Side-chain swaps in a nanobody against a Caenorhabditis angaria DB domain protein

The target is a Caenorhabditis angaria protein containing a DB domain, a domain of unknown function. The site is a helical surface with a mix of hydrophobic, small polar and charged side chains.

Target sequence: MKSQTLFTLLAFVVFSAQETTLPPIVRNASWECGADDISKSFSEFEIHSSCPELRDEINSCCLNHDKCYDDKKGQEYCDDIFCNCMDVRTRPSKECHKTASPTFCHAVRLFGHSAYEQGK

Starting nanobody: QVQLQESGGGLVQPGGSLRLSCIASGRTSSIHSVGWFRQVPGKERTFVSGIRWSSGSTYYVNSVKGRFTISRDRAKNTVYLQMNSLKPEDTAVYYCAATLPYTFFAYWGQGTQVTVSS

Folding the sequences together gives this model.
């Protein structure tokens, strides 16, 4: 029994699991990042001022997060997926990766509870 | 704690101009962005224009581009909205709002009335 062969298979499985699917990118959808029209306005302004080229990529994270909440998949689970989506999708912009990604991620973790519990 | 106070609203004829001011006080060193919103009775507040405090980067909704100019004076902790070529549909209560880093929670002013009427 060669433990090196088993170790190689386990490494591939772990590595593949870390590349779990991101939500598909939806082009030109209405802006959905935020809990209300005010937070949507400021979040849209943040992206416009820092990385407008990533609008659809970022908005797709928010669309998926909204669906995850609506499906009641668990707030922590939905927020983890969203924060990973934001981390990956903002990497092409140093400014957005350093500021917008953590801002959007912190916002859902700190303030998402009422949106998650709100009627479905 | 950030406190905001708007001023400069009033009655003006179509095609006229007004300049709104938003003076910030309190912990103003932590302001990230300032935005102007407007509200017509019976409707939700809608975004008009914003400015990022550190860089001065600006944003305008399409309906006000070329007519409105947002600016800031960091020494006076003041944001301005210069409104030119005013139309009756610009009639609203105008609010300024300020955000802090890592949140979209906003501090709000009390609003100032702008009325565009012949």
């Amino acid at each position: 029994m060669k433990s090196q062969t088993l170790f190689t298979l386990l490494a591939f499985v772990v590595f593949s699991a870390q590349e779990t699917t991101l939500p598909p990118i939806v082009r030109n959808a209405s802006w959905e990042c935020g809990a209300d029209d005010i937070s949507k306005s400021f979040s849209e302004f943040e992206i416009h001022s820092s990385c407008p080229e990533l609008r659809d990529e970022i908005n797709s994270c928010c669309l998926n997060h909204d669906k995850c909440y609506d499906d009641k998949k668990g707030q922590e689970y939905c927020d983890d997926i969203f924060c990973n989506c934001m981390d990956v999708r903002t990497r092409p912009s140093k400014e957005c990766h350093k500021t917008a990604s953590p801002t959007f991620c912190h916002a859902v973790r700190l303030f998402g509870h009422s949106a998650y519990e709100q009627g479905k | 704690q950030v406190q905001l106070q708007e001023s400069g609203g009033g009655l003006v004829q179509p095609g006229g101009s007004l300049r709104l001011s938003c003076i910030a006080s309190g912990r103003t060193s932590s302001i990230h962005s300032v935005g102007w919103f407007r509200q017509v009775p019976g409707k939700e507040r809608t975004f008009v224009s914003g400015i990022r405090w550190s860089s001065g980067s600006t944003y305008y909704v399409n309906s006000v581009k070329g007519r409105f100019t947002i600016s800031r004076d960091r020494a006076k902790n003041t944001v301005y909205l210069q409104m030119n070529s005013l139309k009756p549909e610009d009639t609203a209560v105008y609010y300024c709002a300020a955000t802090l880093p890592y949140t979209f929670f906003a501090y709000w002013g009390q609003g100032t009335q702008v009325t565009v009427s012949s």

Every structure here is a computer model, and every effect on binding is predicted from those models, not measured. Numbering runs sequentially along each chain and follows no antibody scheme. Each mutant is made from and compared with the incumbent, the best design so far, and its swaps carry forward only if it takes over.

The first mutant is F104→Y in CDR3, where the phenylalanine lies against target S39, F42, S43, T103 and F104. The predicted loss is large, and the complex can no longer be modelled with confidence. Tyrosine adds only a hydroxyl, so the ring tip probably lacks room or a hydrogen-bond partner for it.

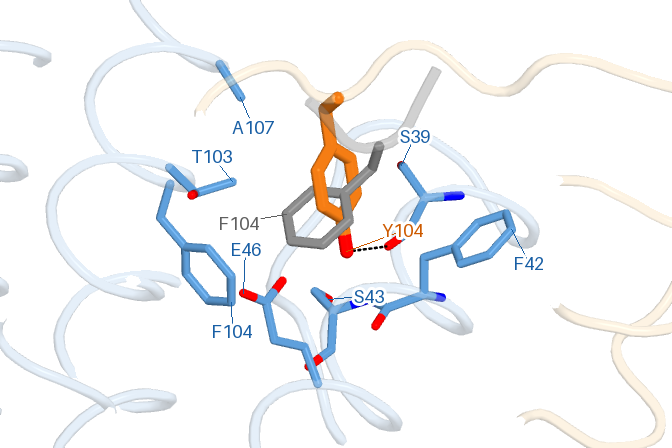
Binder F104→Y near target S39, F42, S43, T103 and F104, with the old side chain gray, the new one orange and target residues blue. Dashes in these pictures mark polar contacts in a single prediction; the description keeps to bonds found in a majority of the models.

T99→V changes a CDR3 threonine that rests on target F42. This brings a large predicted loss, with no reliable binding pose. Valine is nearly the same shape as threonine, which suggests that polarity matters here.

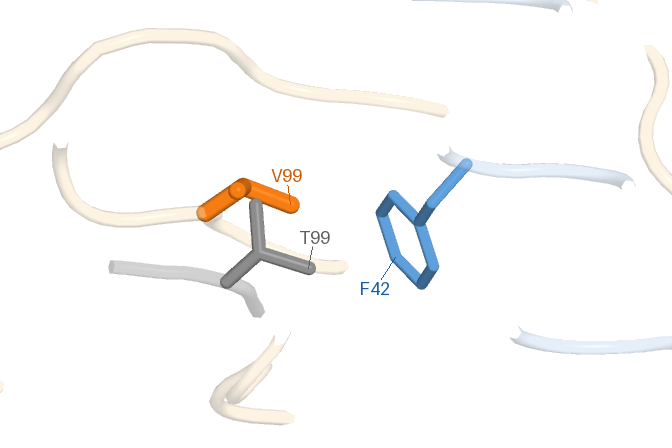
Binder T99→V beside target F42.

The next mutant pairs I51→D in CDR2 with A97→R in CDR3. The isoleucine grazes target F45, and the alanine sits against target F42. The predicted loss is severe and the binder's placement uncertain. Either new charge could be costly beside these aromatic rings.

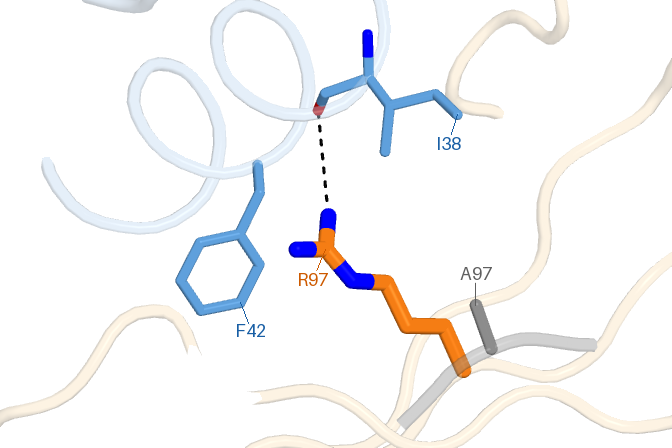
Binder A97→R with target I38 and F42.

V34→S replaces a CDR1 valine that only brushes target F45. A large predicted loss follows, without a trustworthy pose. So faint a contact doesn't explain it; the valine may instead support the nanobody's own core.

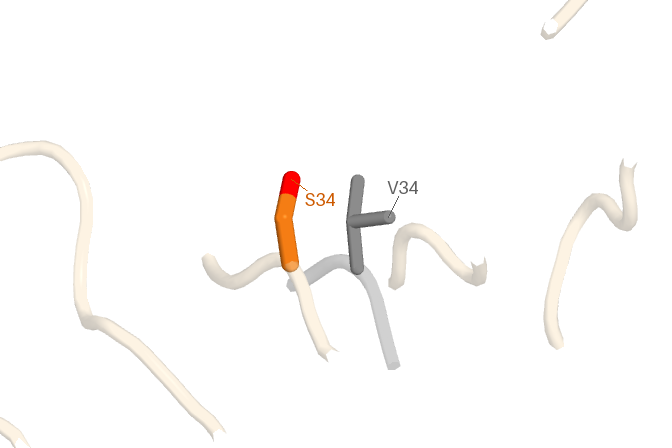
Binder V34→S, with no target residue close enough to draw.

G35→R, R52→G and F104→Y come together. The CDR1 glycine just reaches target F42, the CDR2 arginine forms a salt bridge with target E95, and the phenylalanine fills the patch around target F42 and F104. The mutant shows a heavy predicted loss and no convincing complex. The tyrosine did that much alone, so little can be said about the other swaps.

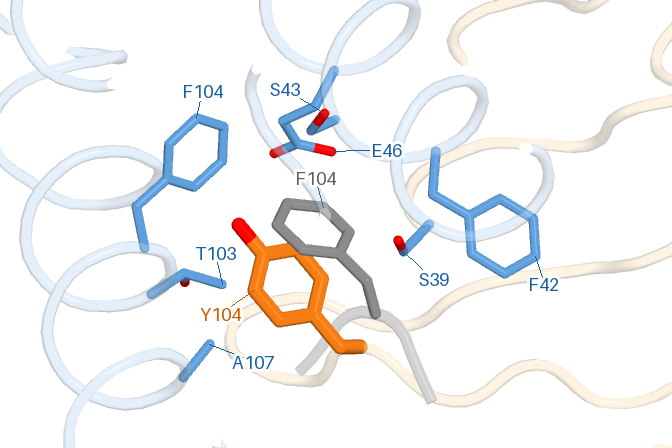
Binder F104→Y among target S39, F42, S43, T103 and F104.

Another mutant combines R52→L, S54→D and T99→R. Beforehand, the arginine pairs with target E95, the CDR2 serine has no stable contact, and the threonine leans on target F42. This is a predicted gain, and it becomes the incumbent.

Binder L52 now lies against target E46, S49 and S50, while binder D54 stays unengaged. Binder R99 keeps the contact with target F42 and adds a salt bridge to target E46. Nearby, binder S33 replaces H32 as a hydrogen-bond partner of that glutamate, binder A106 meets target F42, and binder F104 leaves target F42 and S43. Arginine plausibly suits position 99 because its long stem can cover a ring while its tip reaches an acid, though no swap is isolated here.

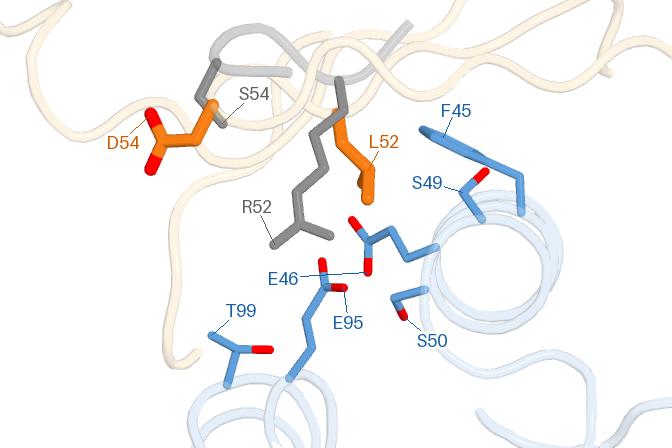
Binder R52→L and S54→D with target F45, E46, S49, S50 and E95.

F104→M and F105→E alter neighbors in CDR3. The first phenylalanine now touches target F104 and A107, and the second has no lasting contact. The pair gives a predicted gain and carries forward. The methionine rests on target A107, and the glutamate skims target F111. A flexible hydrophobe may fit this edge better, and a charge may suit a largely unengaged position, but the contacts don't settle it.

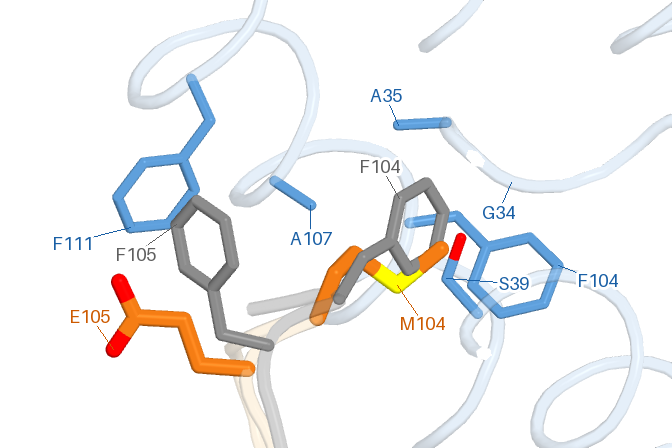
Binder F104→M and F105→E with target F104, A107 and F111.

Also in CDR3, P101→T accompanies Y102→W. The proline grazes target T103, while the tyrosine lies on target P102 and H106 and hydrogen-bonds through its backbone to target T103. Predicted binding is about unchanged, so the incumbent stays. The threonine makes no steady contact and the tryptophan keeps only target P102, suggesting that this stretch is forgiving.

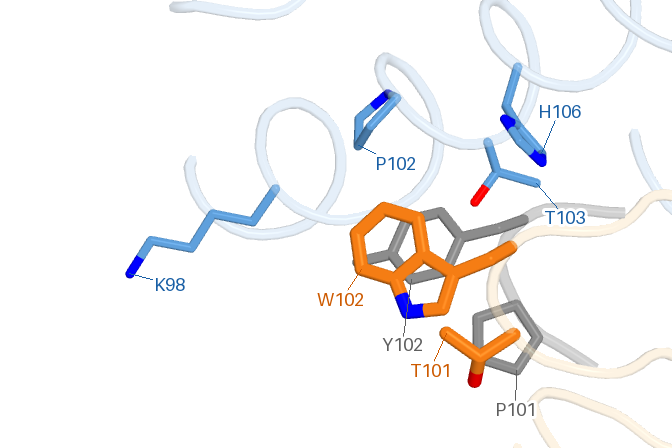
Binder P101→T and Y102→W near target K98, P102, T103 and H106.

S57→N changes a CDR2 serine that touches target S49. The prediction is essentially a tie, and the swap is dropped. Asparagine keeps the contact and adds a hydrogen bond to that residue's backbone, perhaps only repaying the cost of displacing water.

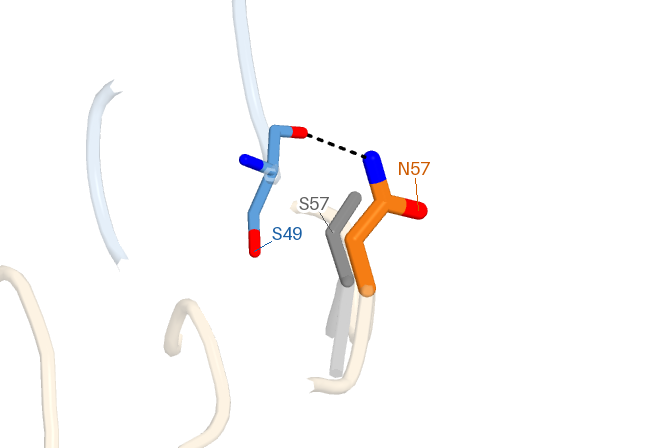
Binder S57→N beside target S49.

L52→K comes with M104→F. The leucine sits against target E46 and S49, and the methionine against target A107. The result is a predicted loss. Yet the lysine forms salt bridges with target E46 and E95 and a hydrogen bond to target S49, and the phenylalanine regains its starting contacts. Meanwhile binder S33 loses its hold on target E46, and binder H32 trades packing there for a hydrogen bond. That rearrangement may cost more than the new contacts return.

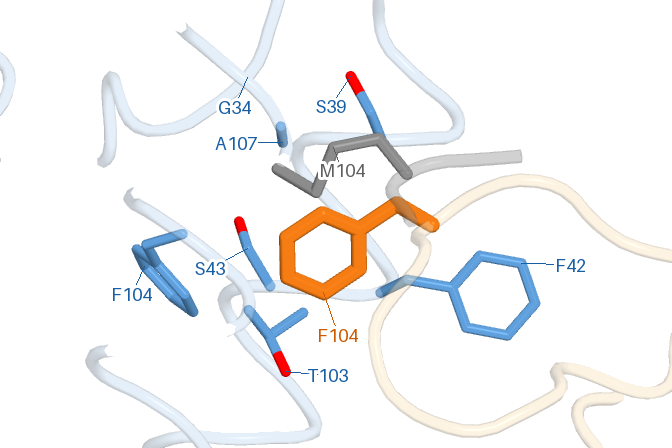
Binder M104→F among target S39, F42, S43, T103 and F104.

A related mutant has L52→N, T103→S and M104→F. The leucine and methionine start as just described, and the CDR3 threonine lightly touches target T103 and F111. Here the predicted loss is large. The asparagine merely brushes target F45, the serine keeps the faint contacts, and the phenylalanine returns to its original patch. Binder S33 and H32 both let go of target E46. Both mutants thus hint that L52 and M104 together help hold CDR1 against that glutamate.

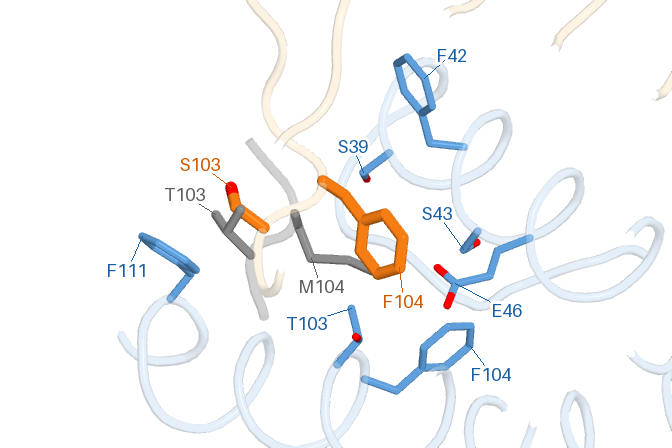
Binder M104→F and T103→S with target F42, E46, T103, F104 and F111.

M104→R on its own replaces the methionine resting on target A107. It produces a large predicted loss. The arginine reaches target A35 and F111, hydrogen-bonding to the latter's backbone, while binder Y102 loses its backbone bond to target T103. The charged tip probably seeks partners away from the hydrophobic patch and shifts the loop.

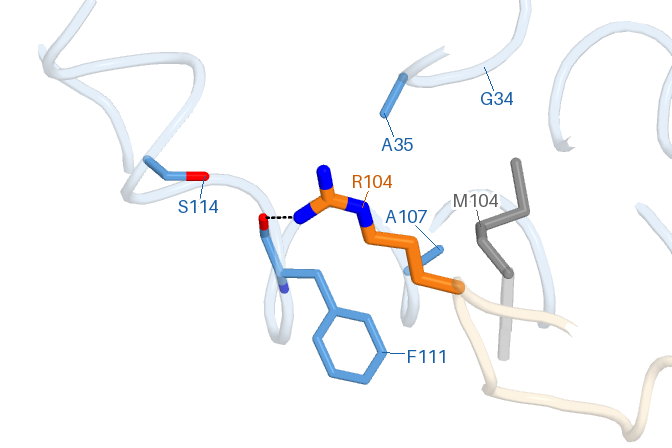
Binder M104→R near target A35, A107 and F111.

R99→V replaces the arginine that lies along target F42 and pairs with target E46. The predicted loss is steep, and no dependable pose remains. Valine has now fared badly in place of both threonine and arginine, supporting a need for polarity near that glutamate.

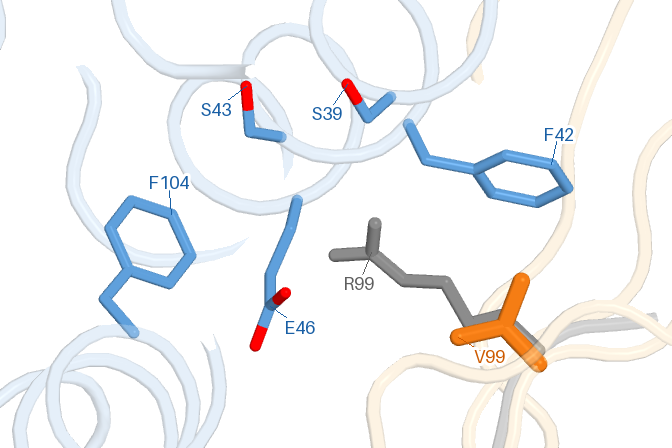
Binder R99→V with target S39, F42, S43, E46 and F104.

H32→Y in CDR1 is paired with G50→I in CDR2. The histidine contacts target E46, and the glycine hardly reaches target F45. Together they give a large predicted loss. The tyrosine spreads over target E46, T99 and T103, the isoleucine meets target F42, F45 and E46, and binder S55 hydrogen-bonds to target E95. However, binder S33 comes off target F45, and binder F47 off target S41. The added bulk may wedge the surfaces apart.

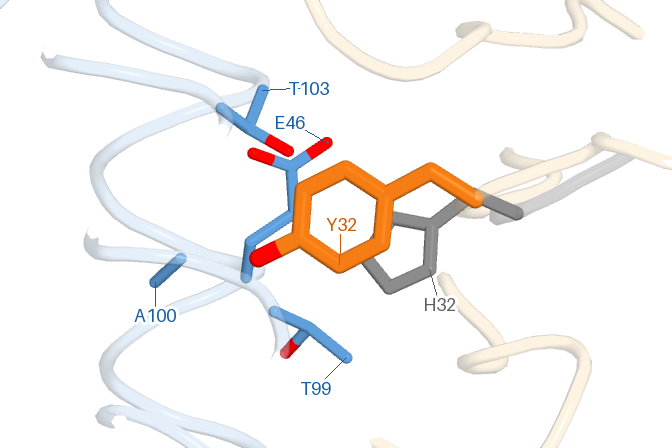
Binder H32→Y near target E46, T99, A100 and T103.

A97→F and Y102→D change the alanine on target F42 and the tyrosine on target P102, T103 and H106. There is no clear predicted gain or loss, and the incumbent holds. The phenylalanine covers target F42 and F45, and binder W108 also reaches target F42. The aspartate keeps only glancing contacts, and binder S33 and L52 lose packing against target E46. These effects may cancel.

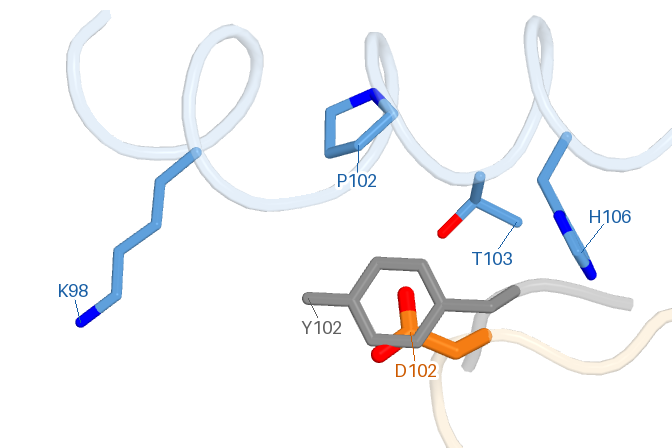
Binder Y102→D with target K98, P102, T103 and H106.

V34→N, A97→V and Y102→L alter the same alanine and tyrosine, plus the valine that skims target F42 and F45. The combination is a predicted loss. Binder V97 and L102 preserve their predecessors' contacts, and the asparagine still grazes target F45, so the interface offers little explanation. Given the earlier serine result, a polar residue at binder position 34 is the likeliest suspect.

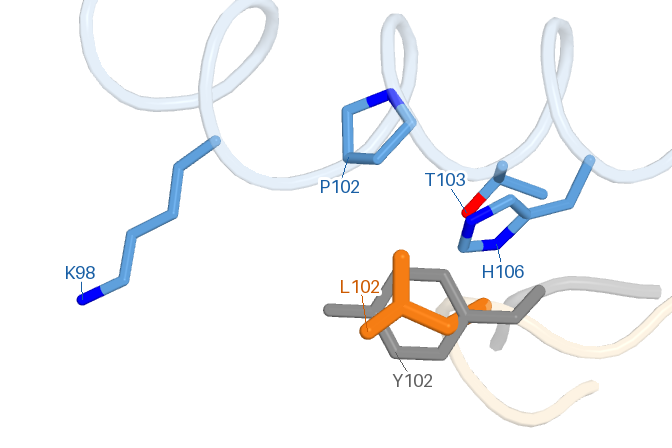
Binder Y102→L with target K98, P102, T103 and H106.

A106→L enlarges a CDR3 alanine that touches target F42. It yields a predicted gain and takes over as incumbent. The leucine stays on that ring, which binder S33 now joins and binder A97 leaves. Binder H32 switches from packing to hydrogen-bonding with target E46, and binder F37 loses target S41. The larger hydrophobe probably buries target F42 more completely.

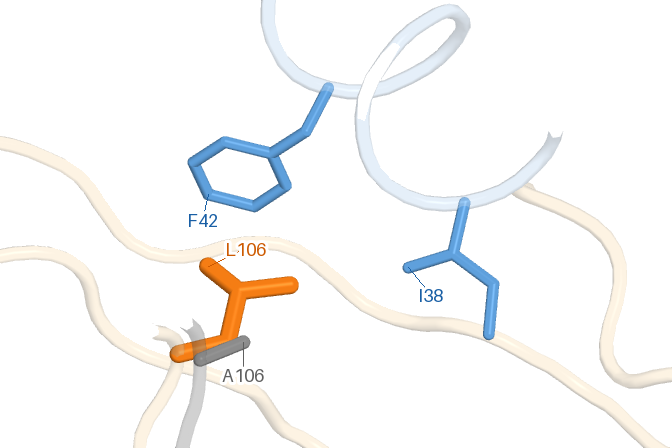
Binder A106→L beside target I38 and F42.

That mutant is the best overall, a large predicted gain over the start with a confidently modelled interface. It carries R52→L, S54→D, T99→R, F104→M, F105→E and A106→L.

Final nanobody: QVQLQESGGGLVQPGGSLRLSCIASGRTSSIHSVGWFRQVPGKERTFVSGILWDSGSTYYVNSVKGRFTISRDRAKNTVYLQMNSLKPEDTAVYYCAARLPYTMELYWGQGTQVTVSS

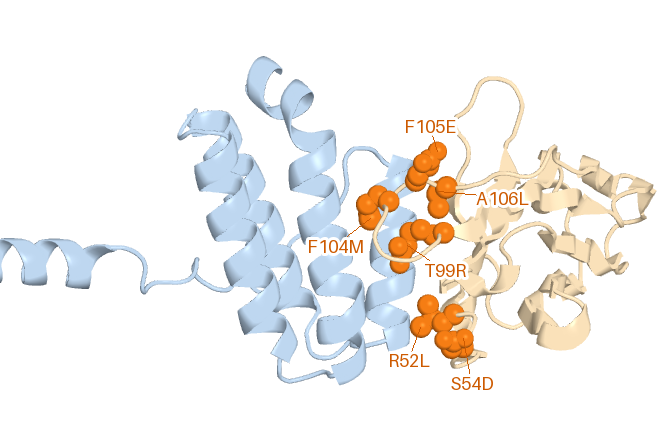
The final complex, with the target pale blue, the binder pale orange and side chains that differ from the start as orange spheres.

The predictions favor a binder that covers target I38, F42 and F45 with hydrophobic groups while giving target E46 polar partners. On the nanobody, framework F37, F47 and W108 supply the cover along with Y59 and L106, while H32, S33 and R99 engage the glutamate. The favored combination has arginine at binder position 99, leucine at 52 and 106, and methionine at 104, although only the gain at 106 comes from a lone swap. Binder positions 57, 101 and 102 appear more tolerant.

The predictions disfavor valine at binder position 99, tyrosine or arginine at 104, and polar residues at 34. Less certainly, they argue against added bulk at 32 and 50 together, or charges at 51 and 97 together. Extra salt bridges and hydrogen bonds seem worthwhile only if the packing around target F42, F45 and E46 survives them.